Side-chain replacements in a nanobody against a DUF2116 Zn-ribbon protein

The target is a DUF2116 family Zn-ribbon domain-containing protein from a Saprospiraceae bacterium.

Target sequence, possibly one domain of the protein: METDKRNCKVCDETIHGRRDKQFCSDHCRATYYNNLNSDITTFMRRINYTIRKNRSILCRLNPNGKARVHRMRLVDSGLNFDYYTNVYKTRNGKTYYFCYDQGYLELEDDFFALVVKENYVG

Starting binder, a 114-residue nanobody: QVQLQESGGGLVQAGGSLRLSCAASGSISDADAMGWYRQAPGKQREFVAISLGSRTAYAGSVKGRFTISRDNAKNTVYLQMNSLEPEDTAVYYCNVEKGTTQYWGQGTQVTVSA

Co-folded model of the target and the binder:
């Protein structure tokens, strides 16, 4: 098929040539992918910030390295349960969630044990 | 520093009700967690109820029978205990968490006879 008139994704000028050509120039192609890569970097930074904030919350609630807190203390402090660095499952089926060196384990009655990975420096 | 004084304990027949009170010395705000724990002879202290801001939570064994409430103007937390059972027999302790610091009362005895 003769190509339809197509516009560059970046500058909106007419594209000439092959049907699979999406940019009018190497400059516009580079701009598009640079912007996309910047968005990915921003997203990764937002996730890391969230995990760092989680670590700060856990550390503040657990100044002595061992504590028990009700879930409402974690929620009130703004802990985001969706983001962590790693998970450790014991043979007994217990699941520890870690934000770097600060972790938590769900207990009965919506309590959490707060723990520190002292042998894990990172 | 916060001092806590429990009151309202006593002897009651099964099926009865009691209301515990805990008065705190000093200012208590919605940012402070206030709660009740209990310890039966030969057992570890166990969680009963907690209040933080507008949120409340209960141990499964007392849910539906016990109600925690607080009056920040009086620096007081309450535990309304209904449908009491002999298994509720324990010393009941008031607890206040200000930041990472926990304060405990001396406890009040609740005894539920069959």
């Amino acid at each position: 098929m003769e190509t339809d008139k197509r516009n560059c994704k970046v500058c909106d000028e007419t594209i000439h040539g092959r049907r699979d050509k999406q940019f009018c120039s190497d400059h516009c192609r580079a701009t598009y992918y640079n912007n996309l890569n910047s968005d990915i970097t921003t997203f990764m930074r937002r996730i890391n910030y969230t995990i760092r904030k989680n670590r700060s919350i856990l550390c503040r609630l657990n100044p002595n390295g061992k504590a028990r807190v009700h879930r409402m203390r974690l929620v009130d402090s703004g802990l985001n349960f969706d983001y962590y660095t790693n998970v450790y499952k014991t043979r007994n089926g217990k699941t520890y969630y870690f934000c770097y060196d600060q972790g938590y384990l769900e207990l009965e009655d919506d309590f959490f044990a707060l723990v520190v990975k002292e042998n894990y420096v990172g | 520093q916060v001092q806590l004084q429990e009151s309202g304990g006593g002897l009651v027949q099964a099926g009865g009700s009691l209301r515990l009170s805990c008065a705190a010395s000093g200012s208590i705000s919605d940012a402070d967690a206030m709660g009740w724990y209990r310890q039966a002879p030969g057992k570890q202290r166990e969680f009963v109820a907690i209040s933080l801001g507008s949120r409340t939570a209960y141990a499964g064994s007392v849910k539906g029978r016990f109600t925690i409430s607080r009056d920040n103007a009086k620096n007081t937390v309450y535990l309304q205990m209904n449908s009491l059972e002999p298994e509720d027999t324990a010393v009941y302790y008031c607890n206040v968490e200000k930041g990472t610091t926990q304060y405990w009362g001396q406890g009040t005895q609740v005894t539920v006879s069959a």

The target's site comprises Arg60, Leu61, Met72, Arg73, Val75 and Asp76 in helices, His70 and Phe111 in strands, and Pro63 and Asp109 in loops. Below, residues are the binder's unless marked as the target's, and numbering runs sequentially along each chain, without an antibody scheme. Each trial is compared with the baseline, the best design so far. All structures and binding changes are computed, and none is confirmed by measurement.

1. Problem: Thr100 in CDR3 rests against target Leu61 and Pro63. How does T100K affect recognition? Solution: Predicted recognition suffers greatly. No reliable pose emerges, perhaps because lysine's charge suits this nonpolar patch poorly.

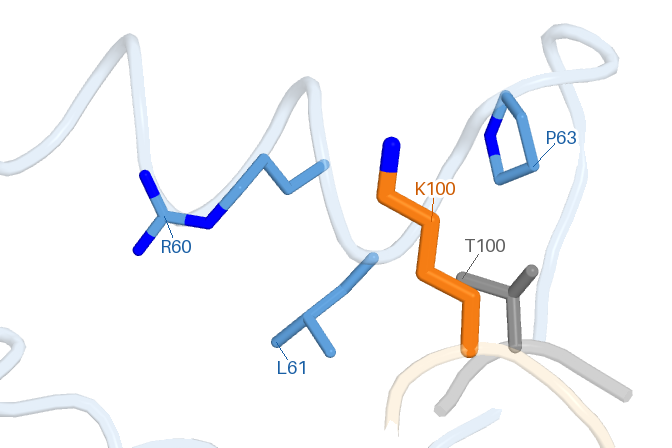
T100K, with the old side chain gray, the new one orange, and target Arg60, Leu61 and Pro63 blue. Dashes in these pictures mark polar contacts in a single prediction; a bond that most other predictions lack is treated as absent in the text.

2. Problem: Ala31 in CDR1 has no lasting target contact. With A31S, would the binder hold on more firmly? Solution: Yes, by prediction, and A31S joins the baseline. Serine makes no lasting contact either, so the contacts leave the gain unexplained.

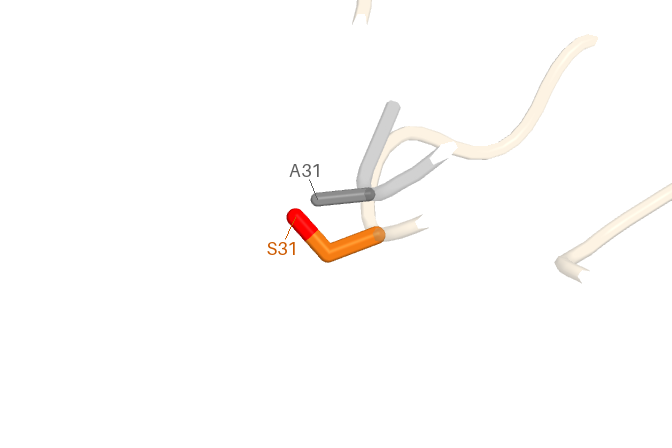
A31S, with no target residue near enough to draw.

3. Problem: Leu52 in CDR2 lies against target Met72, Arg73 and Asp76. Does L52Y strengthen, weaken or preserve binding? Solution: It weakens predicted binding, and leucine stays. Tyrosine keeps those contacts and adds a hydrogen bond to target Asp76, but its rigid ring may fit less well.

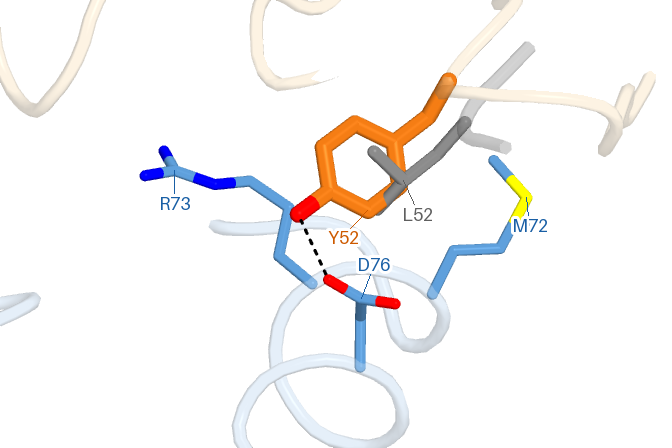
L52Y beside target Met72, Arg73 and Asp76.

4. Problem: Gly53 in CDR2 makes no consistent target contact. Would G53R make the binder better? Solution: Probably, yes, as modelled, and G53R is kept. Arginine lies against target Asp76 and forms a salt bridge with it, so charge pairing likely explains the gain.

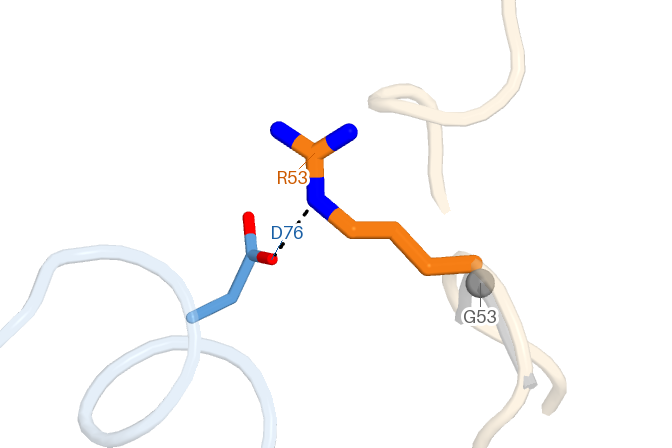
G53R beside target Asp76.

5. Problem: Ile50 in CDR2 contacts target His70 and Met72, while Glu97 in CDR3 forms a salt bridge with target Arg73. Is I50F+E97S neutral for binding? Solution: No, it is predicted to be very detrimental and is dropped. No dependable pose is found. Crowding by the ring, removal of the charge, or both could be responsible.

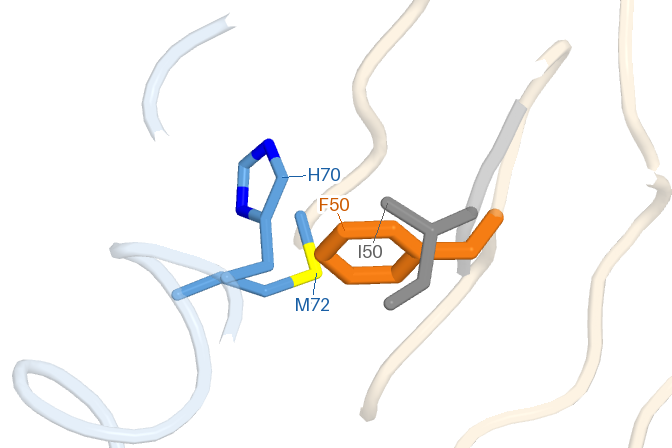
I50F overlaid on the earlier pose, with target His70 and Met72.

6. Problem: Ala33 in CDR1 grazes target Arg73, and Thr100 meets target Leu61 and Pro63. What does A33I+T100V do to recognition? Solution: Predicted recognition improves, and both replacements are kept. Ile33 packs against target Met72 and Arg73, plausibly filling spare space, while Val100 retains threonine's partners. Ser31 and Glu97 gain backbone hydrogen bonds to target Arg73, and Arg55 gains contact with target Met72. Phe47, Leu52 and Arg53 lose packing against target His70, Arg73 and Asp76, respectively. This trial alone cannot divide the credit.

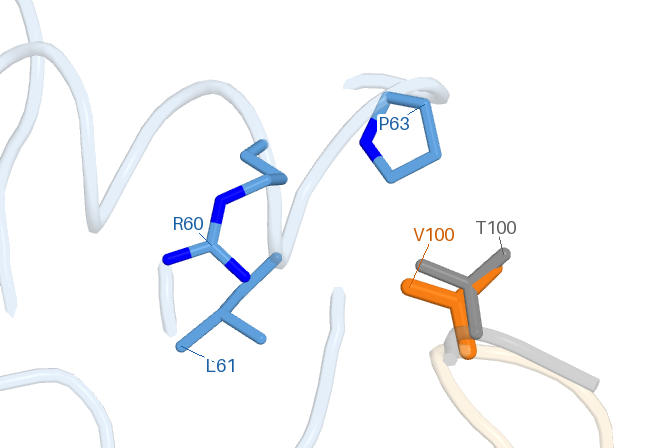
T100V beside target Arg60, Leu61 and Pro63.

7. Problem: Leu52 contacts target Met72 and Asp76, and Glu97 holds target Arg73 by a salt bridge and a backbone hydrogen bond. Would L52W+E97N give a firmer hold? Solution: No, a far weaker one is predicted, and the baseline stands. The pose is uncertain. Tryptophan's bulk and asparagine's lack of charge are both possible causes.

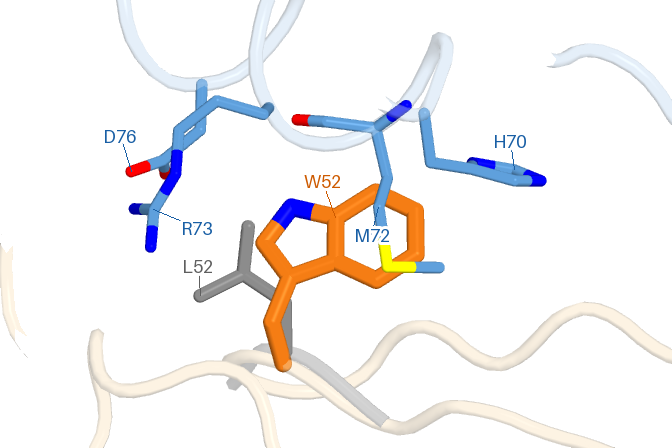
L52W overlaid on the earlier pose, with target His70, Met72, Arg73 and Asp76.

8. Problem: Ser31 has a backbone hydrogen bond to target Arg73, while Arg55 in CDR2 lies on target Met72 and pairs with target Asp76. Does S31D+R55A strengthen, weaken or preserve binding? Solution: It weakens computed binding and is discarded. Asp31 keeps the hydrogen bond but brings negative charge near target Asp76. Ala55 loses the salt bridge and only brushes target Met72. Either change could account for the decline.

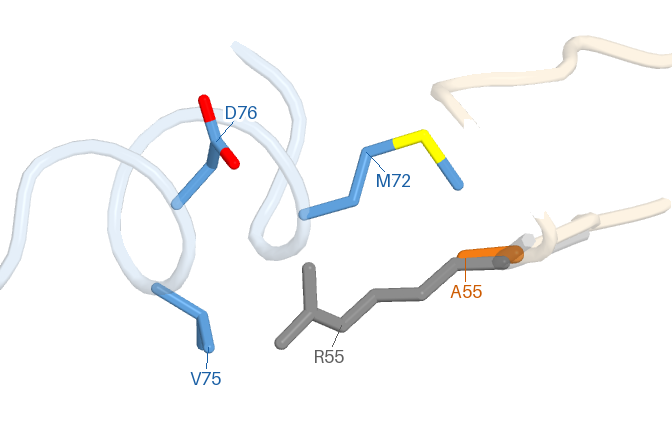
R55A beside target Met72, Val75 and Asp76.

9. Problem: Thr56 in CDR2 scarcely reaches target Met72. Would T56P improve the binder? Solution: Probably not; it looks far worse in prediction, and threonine stays. No reliable pose results. Proline restricts the backbone and lacks an amide hydrogen, so it may distort CDR2.

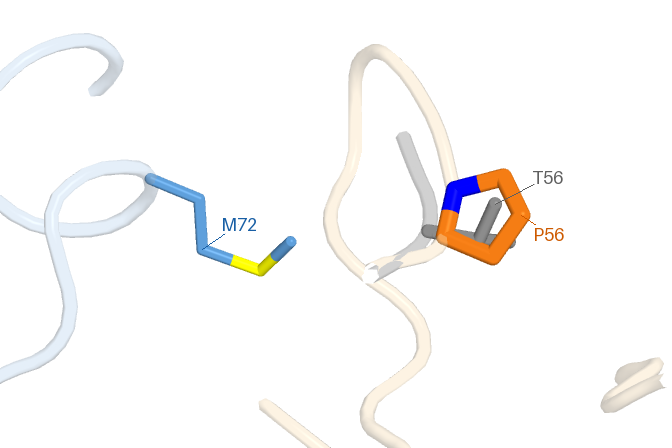
T56P overlaid on the earlier pose, with target Met72.

10. Problem: Asp32 in CDR1 lightly touches target Arg73. Is D32N a neutral change? Solution: No, it is detrimental as modelled, and aspartate stays. Asn32 has no lasting contact, Ile33 loses its packing against target Met72, and Glu97 loses its backbone hydrogen bond to target Arg73. The negative charge may help position neighbouring residues.

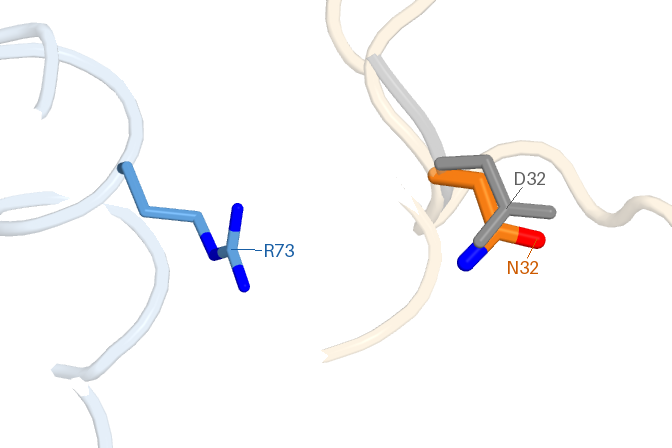
D32N beside target Arg73.

11. Problem: Ser51 in CDR2 grazes target Met72. How does S51T affect recognition? Solution: Predicted recognition looks essentially the same, so the baseline stands. Threonine's contact is equally faint, suggesting that its extra methyl group adds little.

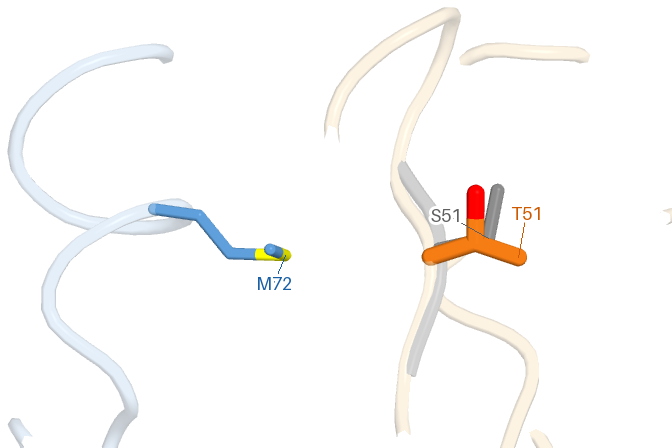
S51T beside target Met72.

12. Problem: Ala59 in CDR2 just brushes target Asp109. With A59L, would the binder hold on more firmly? Solution: No, about as firmly as before by prediction, and alanine stays. Leucine also only brushes that residue, probably because this position lies at the interface's edge.

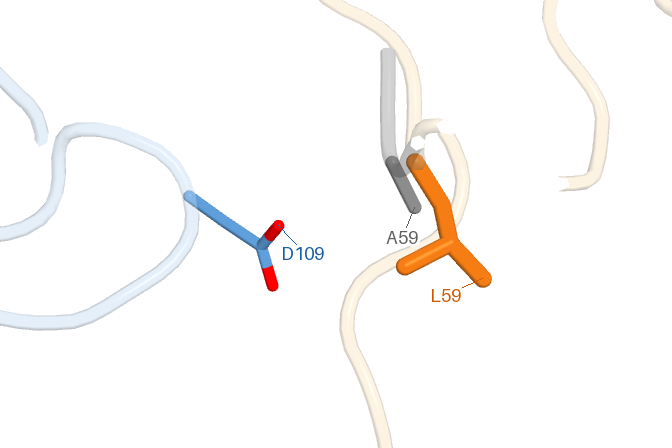
A59L beside target Asp109.

13. Problem: Ser31 makes a backbone hydrogen bond to target Arg73, and Ile33 sits against target Met72 and Arg73. Does S31L+I33R strengthen, weaken or preserve binding? Solution: It greatly weakens predicted binding and is dropped. No trustworthy pose remains. Arg33 might repel target Arg73, though Leu31 could also contribute.

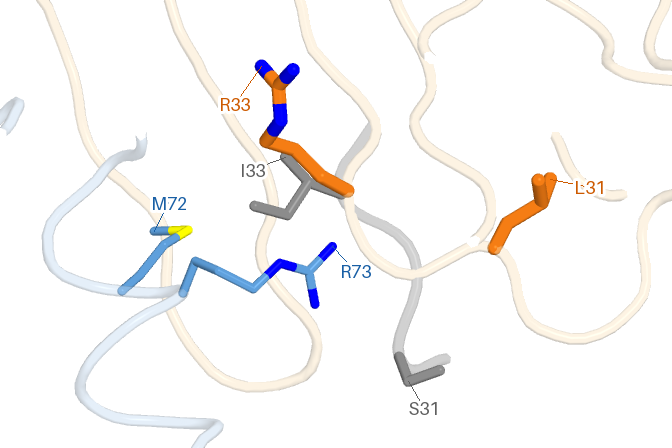
S31L+I33R overlaid on the earlier pose, with target Met72 and Arg73.

14. Problem: Ala57 in CDR2 makes faint contact with target His70 and Met72. Would A57D make the binder better? Solution: Probably not; it looks worse as modelled and is not kept. Aspartate packs against and hydrogen-bonds to target His70 but approaches the like-charged target Asp110, and Ile33 loses its packing against target Met72. These costs may outweigh the new bond.

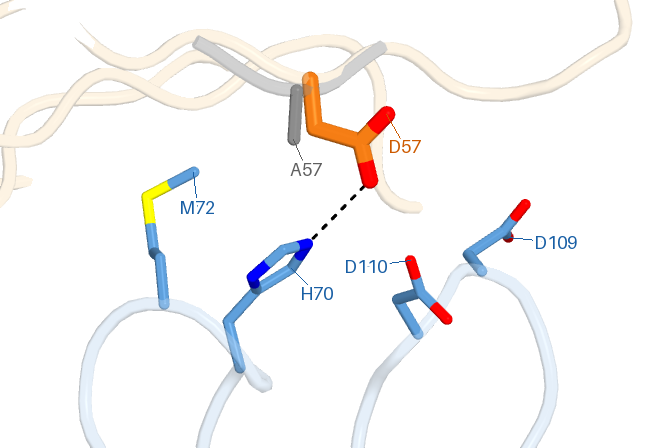
A57D beside target His70, Met72, Asp109 and Asp110.

15. Problem: Val100 rests on target Leu61 and Pro63. Is V100I neutral for binding? Solution: Yes, it is predicted to be about neutral, and valine stays. Isoleucine keeps both partners, and Ala57 gains packing against target His70. The patch apparently accepts extra bulk without rewarding it.

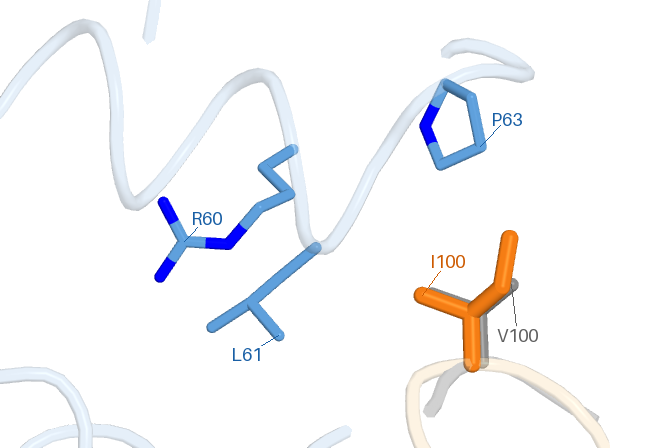
V100I beside target Arg60, Leu61 and Pro63.

16. Problem: With Val100 against target Leu61 and Pro63, what does V100T do to recognition? Solution: Computed recognition looks essentially the same, and the baseline stands. Threonine, similar in shape, keeps both contacts. Since this reversal leaves Ile33 in place, A33I probably supplies the gain in trial 6.

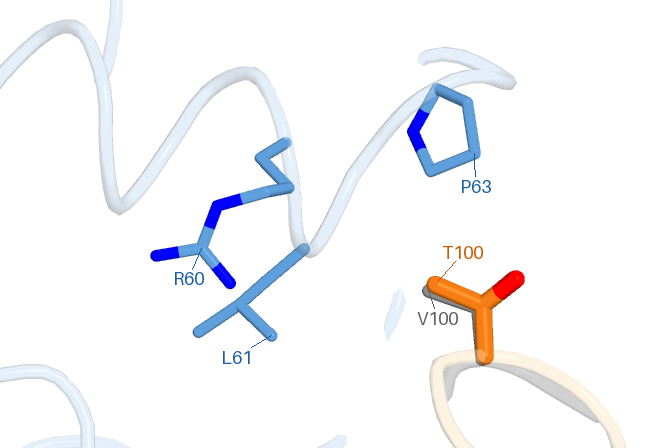
V100T beside target Arg60, Leu61 and Pro63.

17. Problem: Leu52 lies against target Met72 and Asp76. Would L52F give a firmer hold? Solution: No, the predicted hold is far less firm, and leucine stays. Phenylalanine keeps both partners and Gly99 gains a backbone hydrogen bond to target Arg73, but Ser31 and Glu97 lose theirs, and Ile33 no longer packs against target Met72. The ring may push the neighbouring loops out of place.

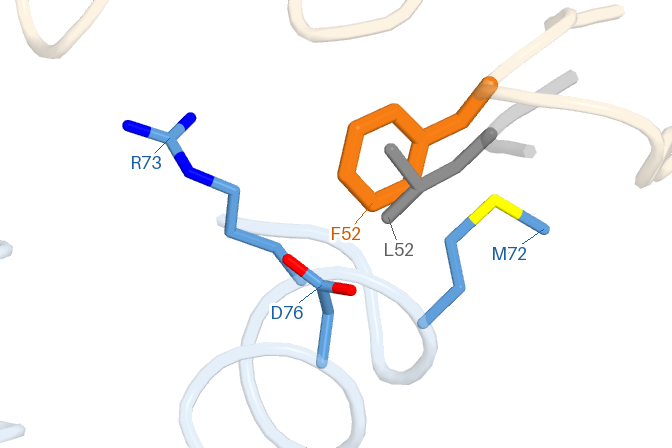
L52F beside target Met72, Arg73 and Asp76.

18. Problem: Ala57 skims target His70 and Met72. Does A57T strengthen, weaken or preserve binding? Solution: It weakens predicted binding, and alanine stays. Threonine packs against both residues and Arg53 regains packing against target Asp76, but Ile33 and Arg55 lose theirs against target Met72. As with aspartate, a larger side chain here seems to displace more useful contacts.

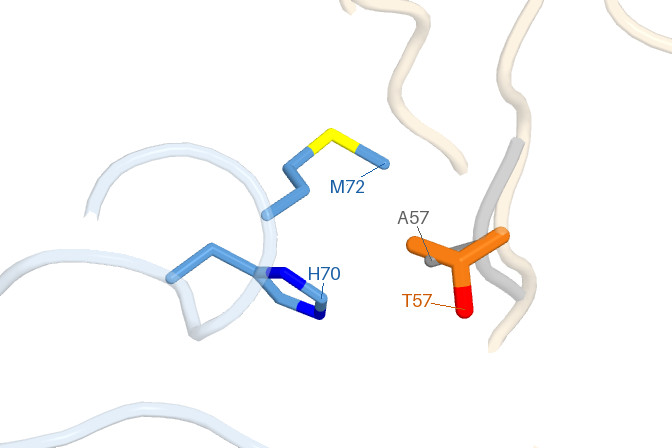
A57T beside target His70 and Met72.

The best design overall carries A31S+A33I+G53R+T100V. It is predicted to be far better than the starting design, with a confidently modelled interface.

Final sequence: QVQLQESGGGLVQAGGSLRLSCAASGSISDSDIMGWYRQAPGKQREFVAISLRSRTAYAGSVKGRFTISRDNAKNTVYLQMNSLEPEDTAVYYCNVEKGVTQYWGQGTQVTVSA

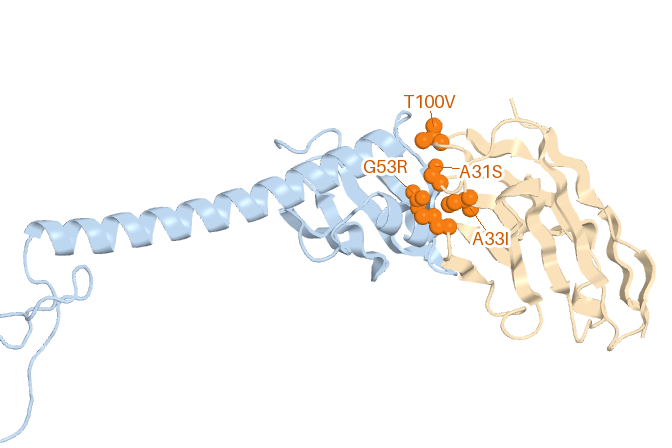
The final complex, with the target pale blue, the binder pale orange, and side chains that differ from the start as orange spheres.

The predictions favor nonpolar packing around target Met72, flanked by complementary charges. Aliphatic Ile33, Ile50 and Leu52 supply the packing, Arg53 and Arg55 pair with target Asp76, and Glu97 pairs with target Arg73, which also makes backbone hydrogen bonds with Ser31 and Glu97. Framework Phe47, never varied here, covers target Asp109 and Phe111. At position 100, valine, isoleucine and threonine suit target Leu61 and Pro63 about equally.

The predictions also favor keeping Asp32 and a small Ala57, and avoiding aromatic rings at 52, proline at 56 and lysine at 100. Removing the charge at 55 or 97, or adding one at 31 or 33, looks risky, though that evidence comes only from paired replacements. A new contact is no guarantee of a predicted gain, especially when Ile33 loses its packing against target Met72.